Designing a nanobody against a TusA family sulfurtransferase

The target, a TusA family sulfurtransferase from Pasteurellaceae: MVNYSLDLTAYRCPLPLFMAKRAIKLLSVDEQLCIHLHQDAILQDFVYLCEKHSCQIETLKHNSDNSIILITKK

The starting nanobody: DVQLQASGGGSVQAGGSLRLSCVASQNISSFNTVGWYRQVPGSQRERVALIEGLLILYAGSVEGRFTISRDNAKNSIYLQMNNLKPEDSAVYYCRAESSGAYWGQGTQVTVSS

Computed backbone of the complex, before any changes:
């Protein structure tokens, strides 16, 4: 079950990463955040962010239209 | 000391709409974070929507149906609630935060099927 949703498709690097970092800090343990990203987002940056903040990341969708990631706070 | 007055709750049929308002006693432009929370009796208060700078965050259960906004000129925080469902029934509280957090007294929303 997704606890929060964040649509960042209107934003380009580096803003989505900063906004995702801020949203992650609002999560409690085991809460899930679904983030919608512009098609040009560099998913590896979000993987690195999650490693730094003790979060799991899963790619739910990644195609030419957009990307959707699921982040779980641990 | 900042006081928040919430209003706009009421009873509606499922699928209906309501707009909640929260008026602050002081200029809200200095508040970094504003939001709406809700609580069903016997449960913890849960975050529904939040504005913090450019960040606008919604609970997954309300995304696409609810819209949070703020109007600094009117010292007001709003929650537009569309396509209401029975599970949206709760007391809704506004919150504003700077160095400390301030809460409204709550407004009841009741959605009947």
């Amino acid at each position: 079950m997704v606890n929060y949703s964040l649509d960042l498709t209107a934003y380009r690097c580096p803003l989505p990463l900063f906004m995702a970092k801020r949203a992650i800090k609002l999560l409690s343990v085991d809460e899930q955040l679904c983030i919608h990203l512009h098609q040009d987002a560099i998913l590896q940056d979000f993987v690195y962010l999650c490693e730094k903040h003790s979060c799991q990341i899963e790619t739910l969708k990644h195609n030419s239209d957009n990307s959707i990631i699921l982040i779980t706070k641990k | 000391d900042v006081q928040l007055q919430a209003s706009g709750g009421g009873s509606v049929q499922a699928g209906g709409s309501l707009r909640l308002s929260c008026v602050a006693s002081q200029n809200i432009s200095s508040f970094n974070t504003v939001g709406w929370y809700r609580q069903v009796p016997g449960s913890q208060r849960e975050r529904v929507a939040l504005i913090e700078g450019l960040l606008i965050l919604y609970a997954g259960s309300v995304e696409g149906r609810f819209t949070i906004s703020r109007d600094n000129a009117k010292n007001s925080i709003y929650l537009q609630m569309n396509n209401l469902k029975p599970e949206d029934s709760a007391v809704y509280y506004c919150r504003a935060e700077s160095s400390g957090a301030y809460w409204g007294q709550g407004t009841q929303v009741t959605v009947s099927s």

Residues are numbered sequentially along each chain, not by an antibody scheme. All structures and outcomes here are computed predictions, and none comes from an experiment.

The site has a strand side and a helical side. Along the strand, binder Tyr58 and Gly60 form backbone hydrogen bonds with target Ser5 and Asn3, respectively. Binder Arg47 and Leu57 lie against target Tyr4, and binder Glu63 hydrogen-bonds to target Ser5. On the helical side, binder Leu50 meets target Leu26, binder Glu52 forms a salt bridge with target Arg22, and binder Leu55 reaches from target Arg22 and Ala23 across to Leu6. Each mutant is built on the current lead and compared with it, beginning with this starting design.

1. Problem: What happens when binder Leu57, in CDR2, changes to Ser? Solution: The substitution is predicted to weaken binding greatly. Leu57 rests against target Tyr4, whereas the mutant cannot be placed reliably on the target. A small, polar serine probably leaves the aromatic ring without its hydrophobic partner.

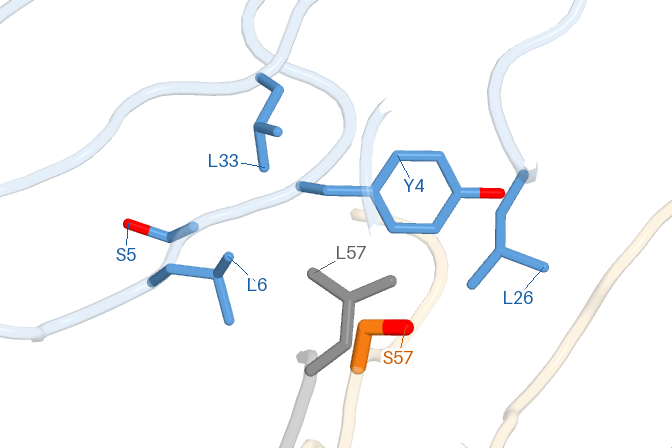
Binder Leu57 to Ser, with the old side chain in gray, the new one in orange, and target Tyr4, Ser5, Leu6, Leu26 and Leu33 in blue. Only one of the repeated predictions is pictured each time, with dashes for its possible hydrogen bonds; some don't hold up in repeat predictions, and the text doesn't count them.

2. Problem: How does binder Leu57 to Thr compare with the current lead? Solution: It is another large predicted loss, and no dependable binding geometry emerges. Threonine has a methyl group that serine lacks, but it is still short and polar, and apparently cannot replace leucine against target Tyr4. Leu57 stays.

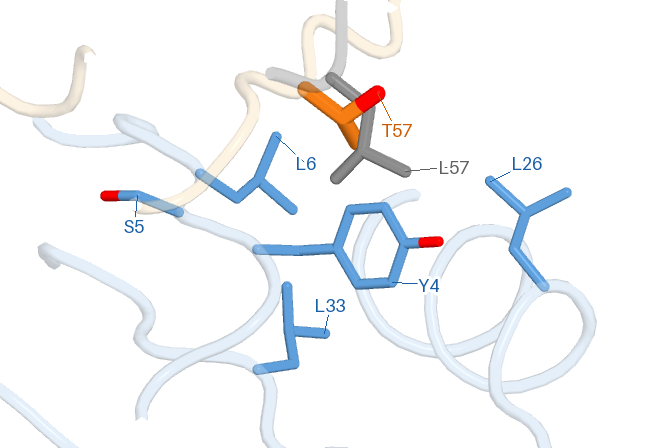
Binder Leu57 to Thr, shown with target Tyr4, Ser5, Leu6, Leu26 and Leu33.

3. Problem: What does Leu55 to Asp do in the binder's CDR2? Solution: This mutant badly underperforms in silico. Leucine contacts target Leu6, Arg22 and Ala23, but with aspartate the docking becomes uncertain. Although an acid could in principle pair with Arg22, the cost of burying a charge beside nonpolar residues probably outweighs that attraction.

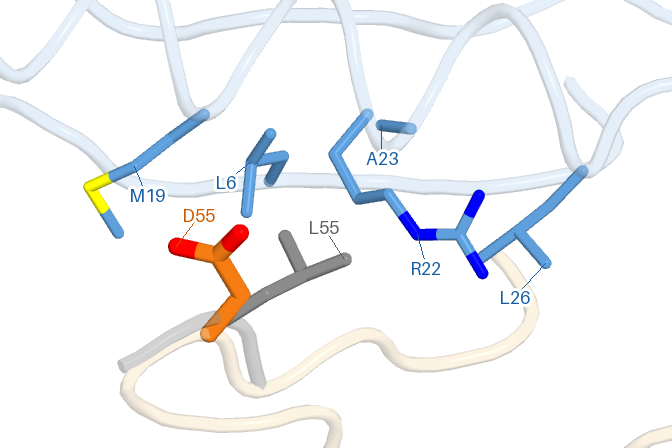
Binder Leu55 to Asp, laid onto the earlier design's pose, with target Leu6, Met19, Arg22, Ala23 and Leu26.

4. Problem: Does binder Tyr58 to His, also in CDR2, make a difference? Solution: The mutant is predicted to bind more weakly. Histidine keeps the backbone hydrogen bond to target Ser5, and binder Leu57 even gains a contact with target Leu6. The contacts do not explain this loss, and Tyr58 is retained.

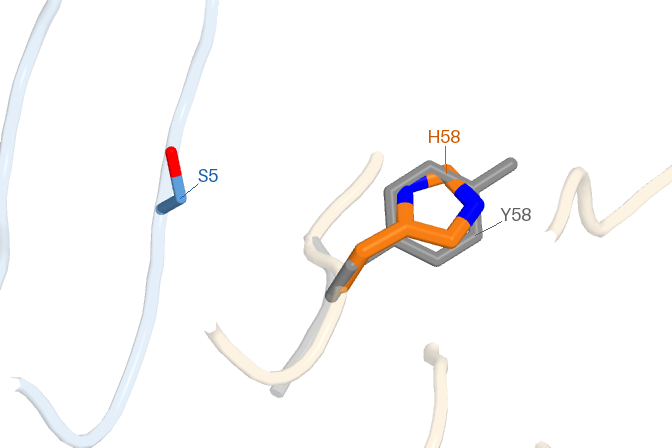
Binder Tyr58 to His beside target Ser5.

5. Problem: What follows from binder Leu55 to Tyr? Solution: Predicted binding weakens sharply. Leucine's fit against target Leu6, Arg22 and Ala23 gives way to a complex too uncertain to interpret. A rigid ring tipped with a hydroxyl may be too long or too polar for the space between strand and helix.

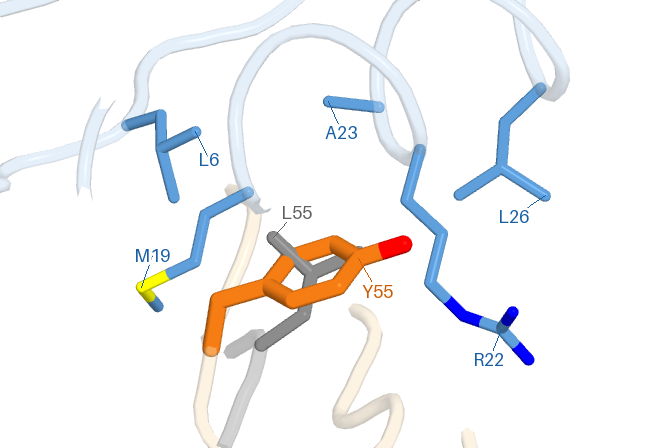
Binder Leu55 to Tyr among target Leu6, Met19, Arg22, Ala23 and Leu26.

6. Problem: And what of binder Leu55 to Trp? Solution: The result is a large predicted loss, again without a trustworthy placement. Tryptophan offers plenty of nonpolar surface, so hydrophobicity alone seems insufficient. Its double ring probably cannot fit where leucine meets target Leu6, Arg22 and Ala23.

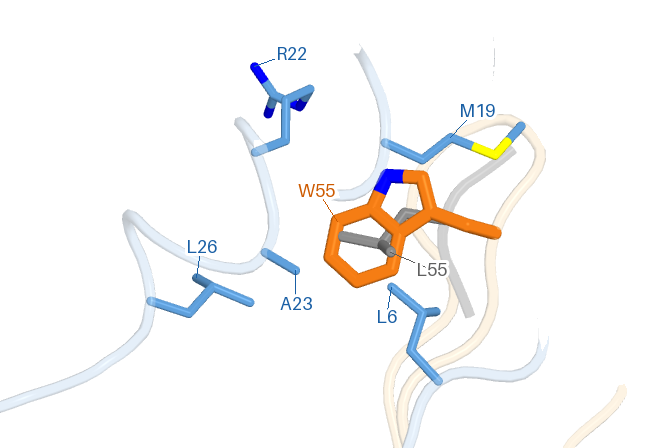
Binder Leu55 to Trp among target Leu6, Met19, Arg22, Ala23 and Leu26.

7. Problem: How does the binder respond to Leu50 to Ala in CDR2? Solution: It is predicted to bind far more weakly. Leu50 leans on target Leu26, while the alanine mutant has no well-defined position on the target. A lone methyl group is probably too short to maintain that hydrophobic contact.

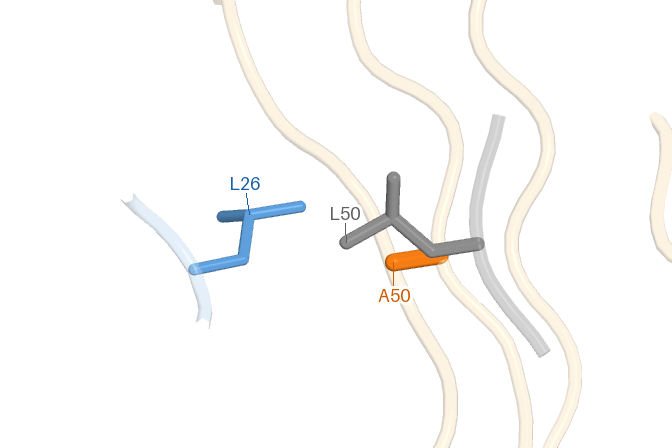
Binder Leu50 to Ala beside target Leu26.

8. Problem: What is the effect of Ser30 to Arg in the binder's CDR1? Solution: Predicted binding is essentially unchanged. Neither residue makes a lasting contact with the target, so the added length and positive charge seem to have nothing to act on. The substitution is not kept.

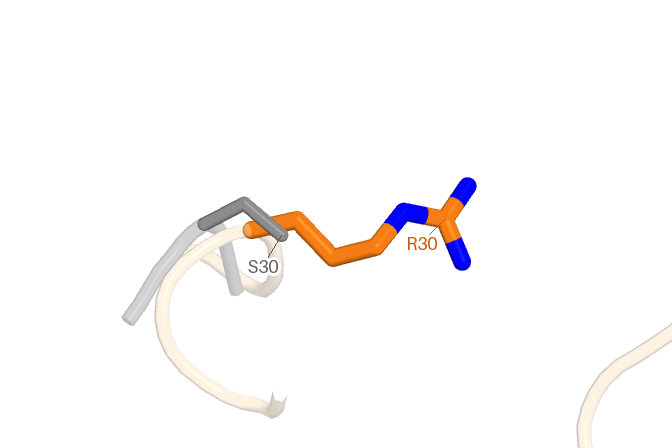
Binder Ser30 to Arg, with no target residue close enough to draw.

9. Problem: How does binder Leu50 to Tyr fare? Solution: It roughly ties with the current lead in silico. Tyrosine preserves the contact with target Leu26, and binder Leu57 picks up target Leu6. The ring can apparently stand in for leucine's nonpolar surface, but it brings no clear advantage, and Leu50 remains.

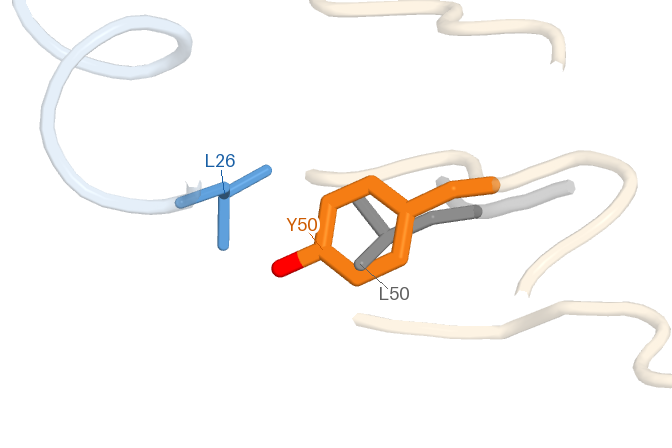
Binder Leu50 to Tyr beside target Leu26.

10. Problem: What does binder Leu50 to Trp bring? Solution: It brings a predicted loss, though a smaller one than alanine does. The modelled complex is too uncertain to show whether the contact with target Leu26 survives. Together, the mutants at this position suggest a size window that admits leucine and tyrosine, with alanine too small and tryptophan too bulky.

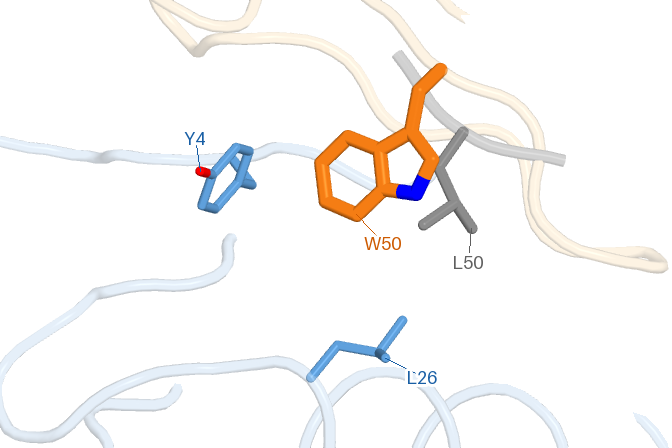
Binder Leu50 to Trp, shown with target Tyr4 and Leu26.

11. Problem: Does Asn32 to Asp in the binder's CDR1 alter anything? Solution: The prediction stays about level. Exchanging an amide for a similarly sized acid adds a negative charge, but neither side chain engages the target consistently. The starting design is still the current lead.

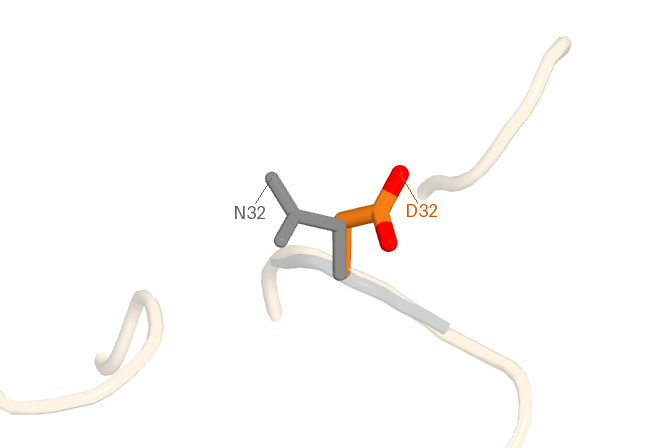
Binder Asn32 to Asp, with no target residue close enough to draw.

12. Problem: What comes of Ala59 to Leu in the binder's CDR2? Solution: This substitution is predicted to strengthen binding. Both residues only graze target Asn3 and Tyr4, so the contacts offer no clear explanation. Position 59 lies between the two binder residues that hydrogen-bond to the target strand through their backbones, and leucine might help to steady that stretch. The mutant becomes the current lead.

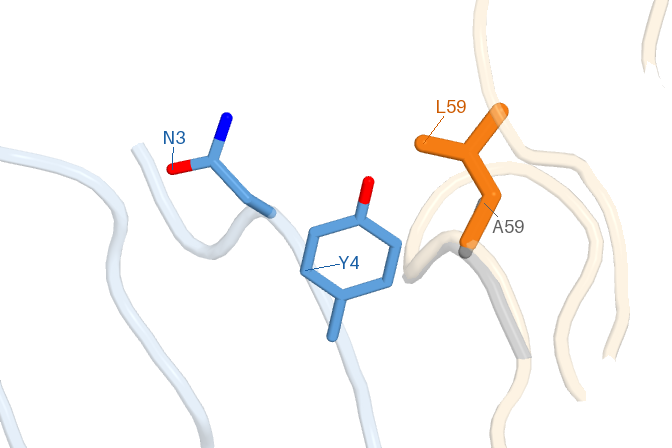
Binder Ala59 to Leu near target Asn3 and Tyr4.

13. Problem: With Leu59 in place, what does binder Leu55 to Phe do? Solution: The mutant underperforms in silico. Phenylalanine keeps target Leu6 and Arg22 but exchanges Ala23 for Met19. Binder Leu54 gains packing and a backbone hydrogen bond with target Tyr11, and binder Leu57 reaches target Leu6, yet binder Leu50 loses target Leu26. The ring may shift the loop away from Ala23 and Leu26, at a cost the new contacts do not repay. The substitution is dropped.

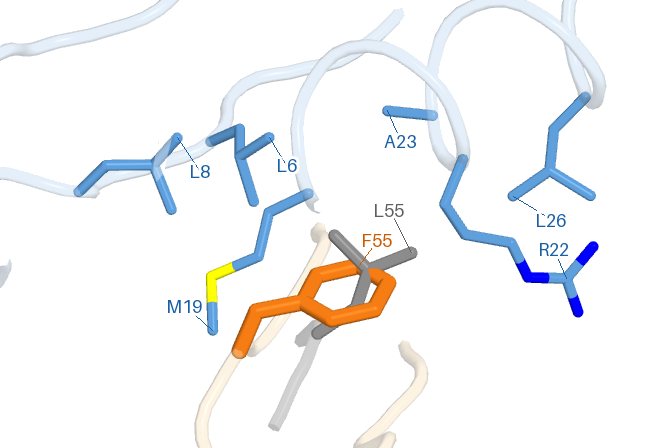
Binder Leu55 to Phe among target Leu6, Leu8, Met19, Arg22, Ala23 and Leu26.

14. Problem: How does Ile56 to Phe, in the binder's CDR2, turn out? Solution: It gives a large predicted gain. Old and new residues alike only brush target Ser5 and Leu6, so direct contacts do not account for it. One possibility is that the ring supports a CDR2 shape that presents its neighbours well. Phe56 joins Leu59 in the current lead.

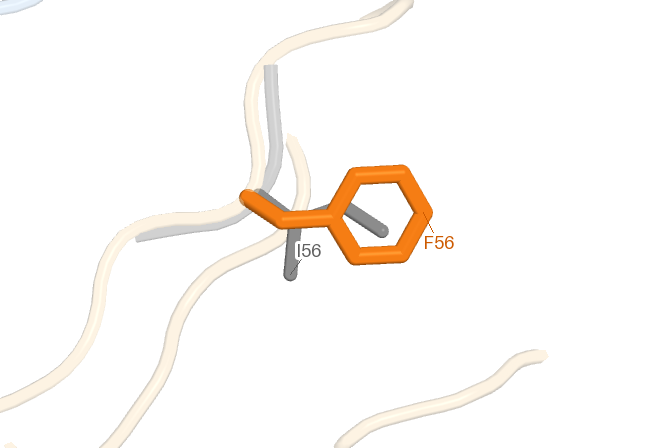
Binder Ile56 to Phe, with no target residue close enough to draw.

15. Problem: What happens when binder Leu54 to Phe and Tyr58 to Glu are combined in CDR2? Solution: The pair is predicted to weaken binding severely. In the current lead, Leu54 skims target Tyr11, Leu15 and Met19, and Tyr58 bonds to the backbone of target Ser5. The mutant has no reliable docked arrangement. The earlier histidine result casts suspicion on replacing Tyr58, but either substitution could be responsible, and neither is kept.

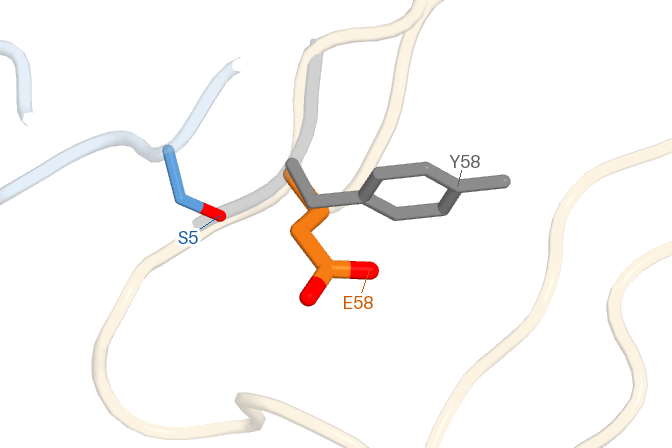
Binder Tyr58 to Glu beside target Ser5.

16. Problem: What about binder Leu55 to Arg together with Leu59 to Phe? Solution: This mutant underperforms by a wide margin in silico. In the current lead, Leu55 sits against target Arg22 and Ala23, and Leu59 lightly touches target Val2, Asn3 and Tyr4. With both replaced, the binding mode is unresolved. A positive charge facing target Arg22 is a plausible cause, though its effect cannot be separated from that of Phe59. The current lead stands.

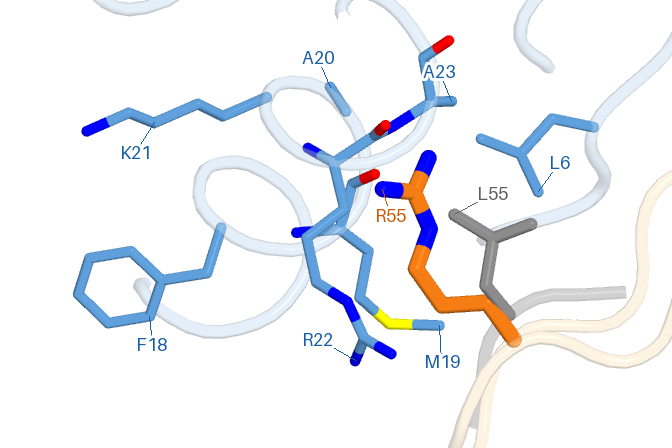
Binder Leu55 to Arg, laid onto the earlier design's pose, with target Leu6 and Phe18 through Ala23.

17. Problem: What results from binder Leu54 to Gln together with Leu55 to Ile? Solution: The mutant is predicted to bind more tightly. Ile55 keeps target Arg22 and Ala23 and adds Met19. Gln54 stays peripheral, skimming target Tyr11, Met19 and Arg22 where leucine skims Tyr11, Leu15 and Met19. Isoleucine's branching may suit the helix surface, and a polar glutamine may suit the rim, but neither can be credited alone. Both are carried forward.

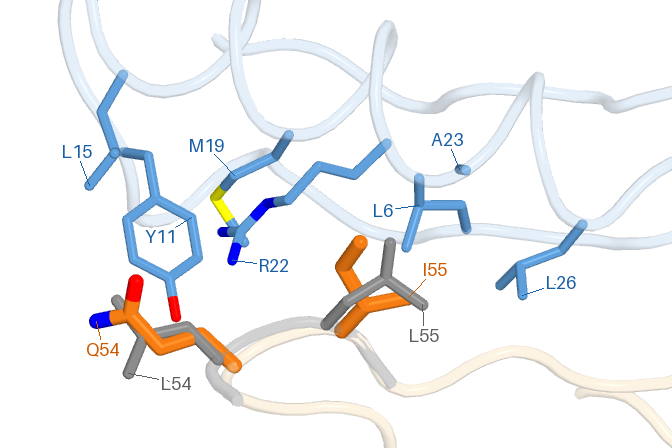
Binder Leu55 to Ile and Leu54 to Gln, with target Leu6, Tyr11, Leu15, Med19, Arg22, Ala23 and Leu26.

The best design overall combines Leu54 to Gln, Leu55 to Ile, Ile56 to Phe and Ala59 to Leu. It is predicted to bind far more tightly than the starting nanobody, and its interface is modelled with confidence.

The final sequence: DVQLQASGGGSVQAGGSLRLSCVASQNISSFNTVGWYRQVPGSQRERVALIEGQIFLYLGSVEGRFTISRDNAKNSIYLQMNNLKPEDSAVYYCRAESSGAYWGQGTQVTVSS

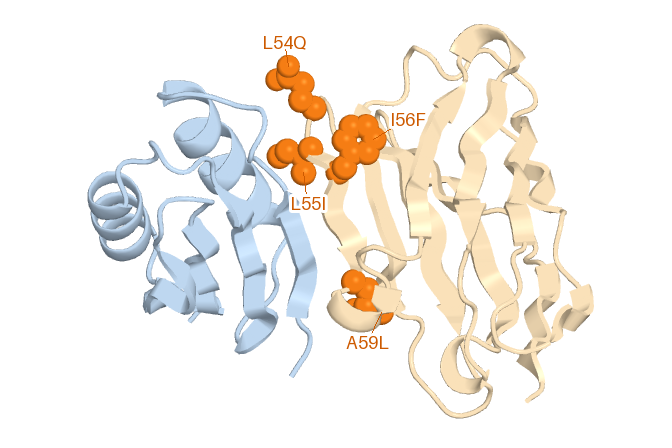
The whole final complex, with the target in pale blue, the binder in pale orange, and side chains that differ from the start as orange spheres.

What does this target want from a binder? The predictions favor a CDR2 that pairs with the target strand while laying nonpolar side chains against both strand and helix. Binder Tyr58 and Gly60 supply the backbone bonds to target Ser5 and Asn3. Binder Leu57 covers target Tyr4, binder Ile55 meets target Met19, Arg22 and Ala23, and binder Leu50 rests on target Leu26. From the binder's framework, Arg47 lies against target Tyr4 and hydrogen-bonds to the backbone of target Leu26, while Glu63 contacts target Ser5. The starting salt bridge from binder Glu52 is not among the final contacts.

On the binder, the favored side chains are leucine or isoleucine at 55, leucine at 57, leucine or tyrosine at 50, and tyrosine at 58. Phe56 and Leu59 bring predicted gains despite scant contact, so the neighbours of contact residues deserve attention, and Gln54 is favored in combination with Ile55. The predictions disfavor aromatic or charged residues at 55, small polar ones at 57, and either extreme of size at 50, and they show no benefit from the charges tried in CDR1, away from the interface.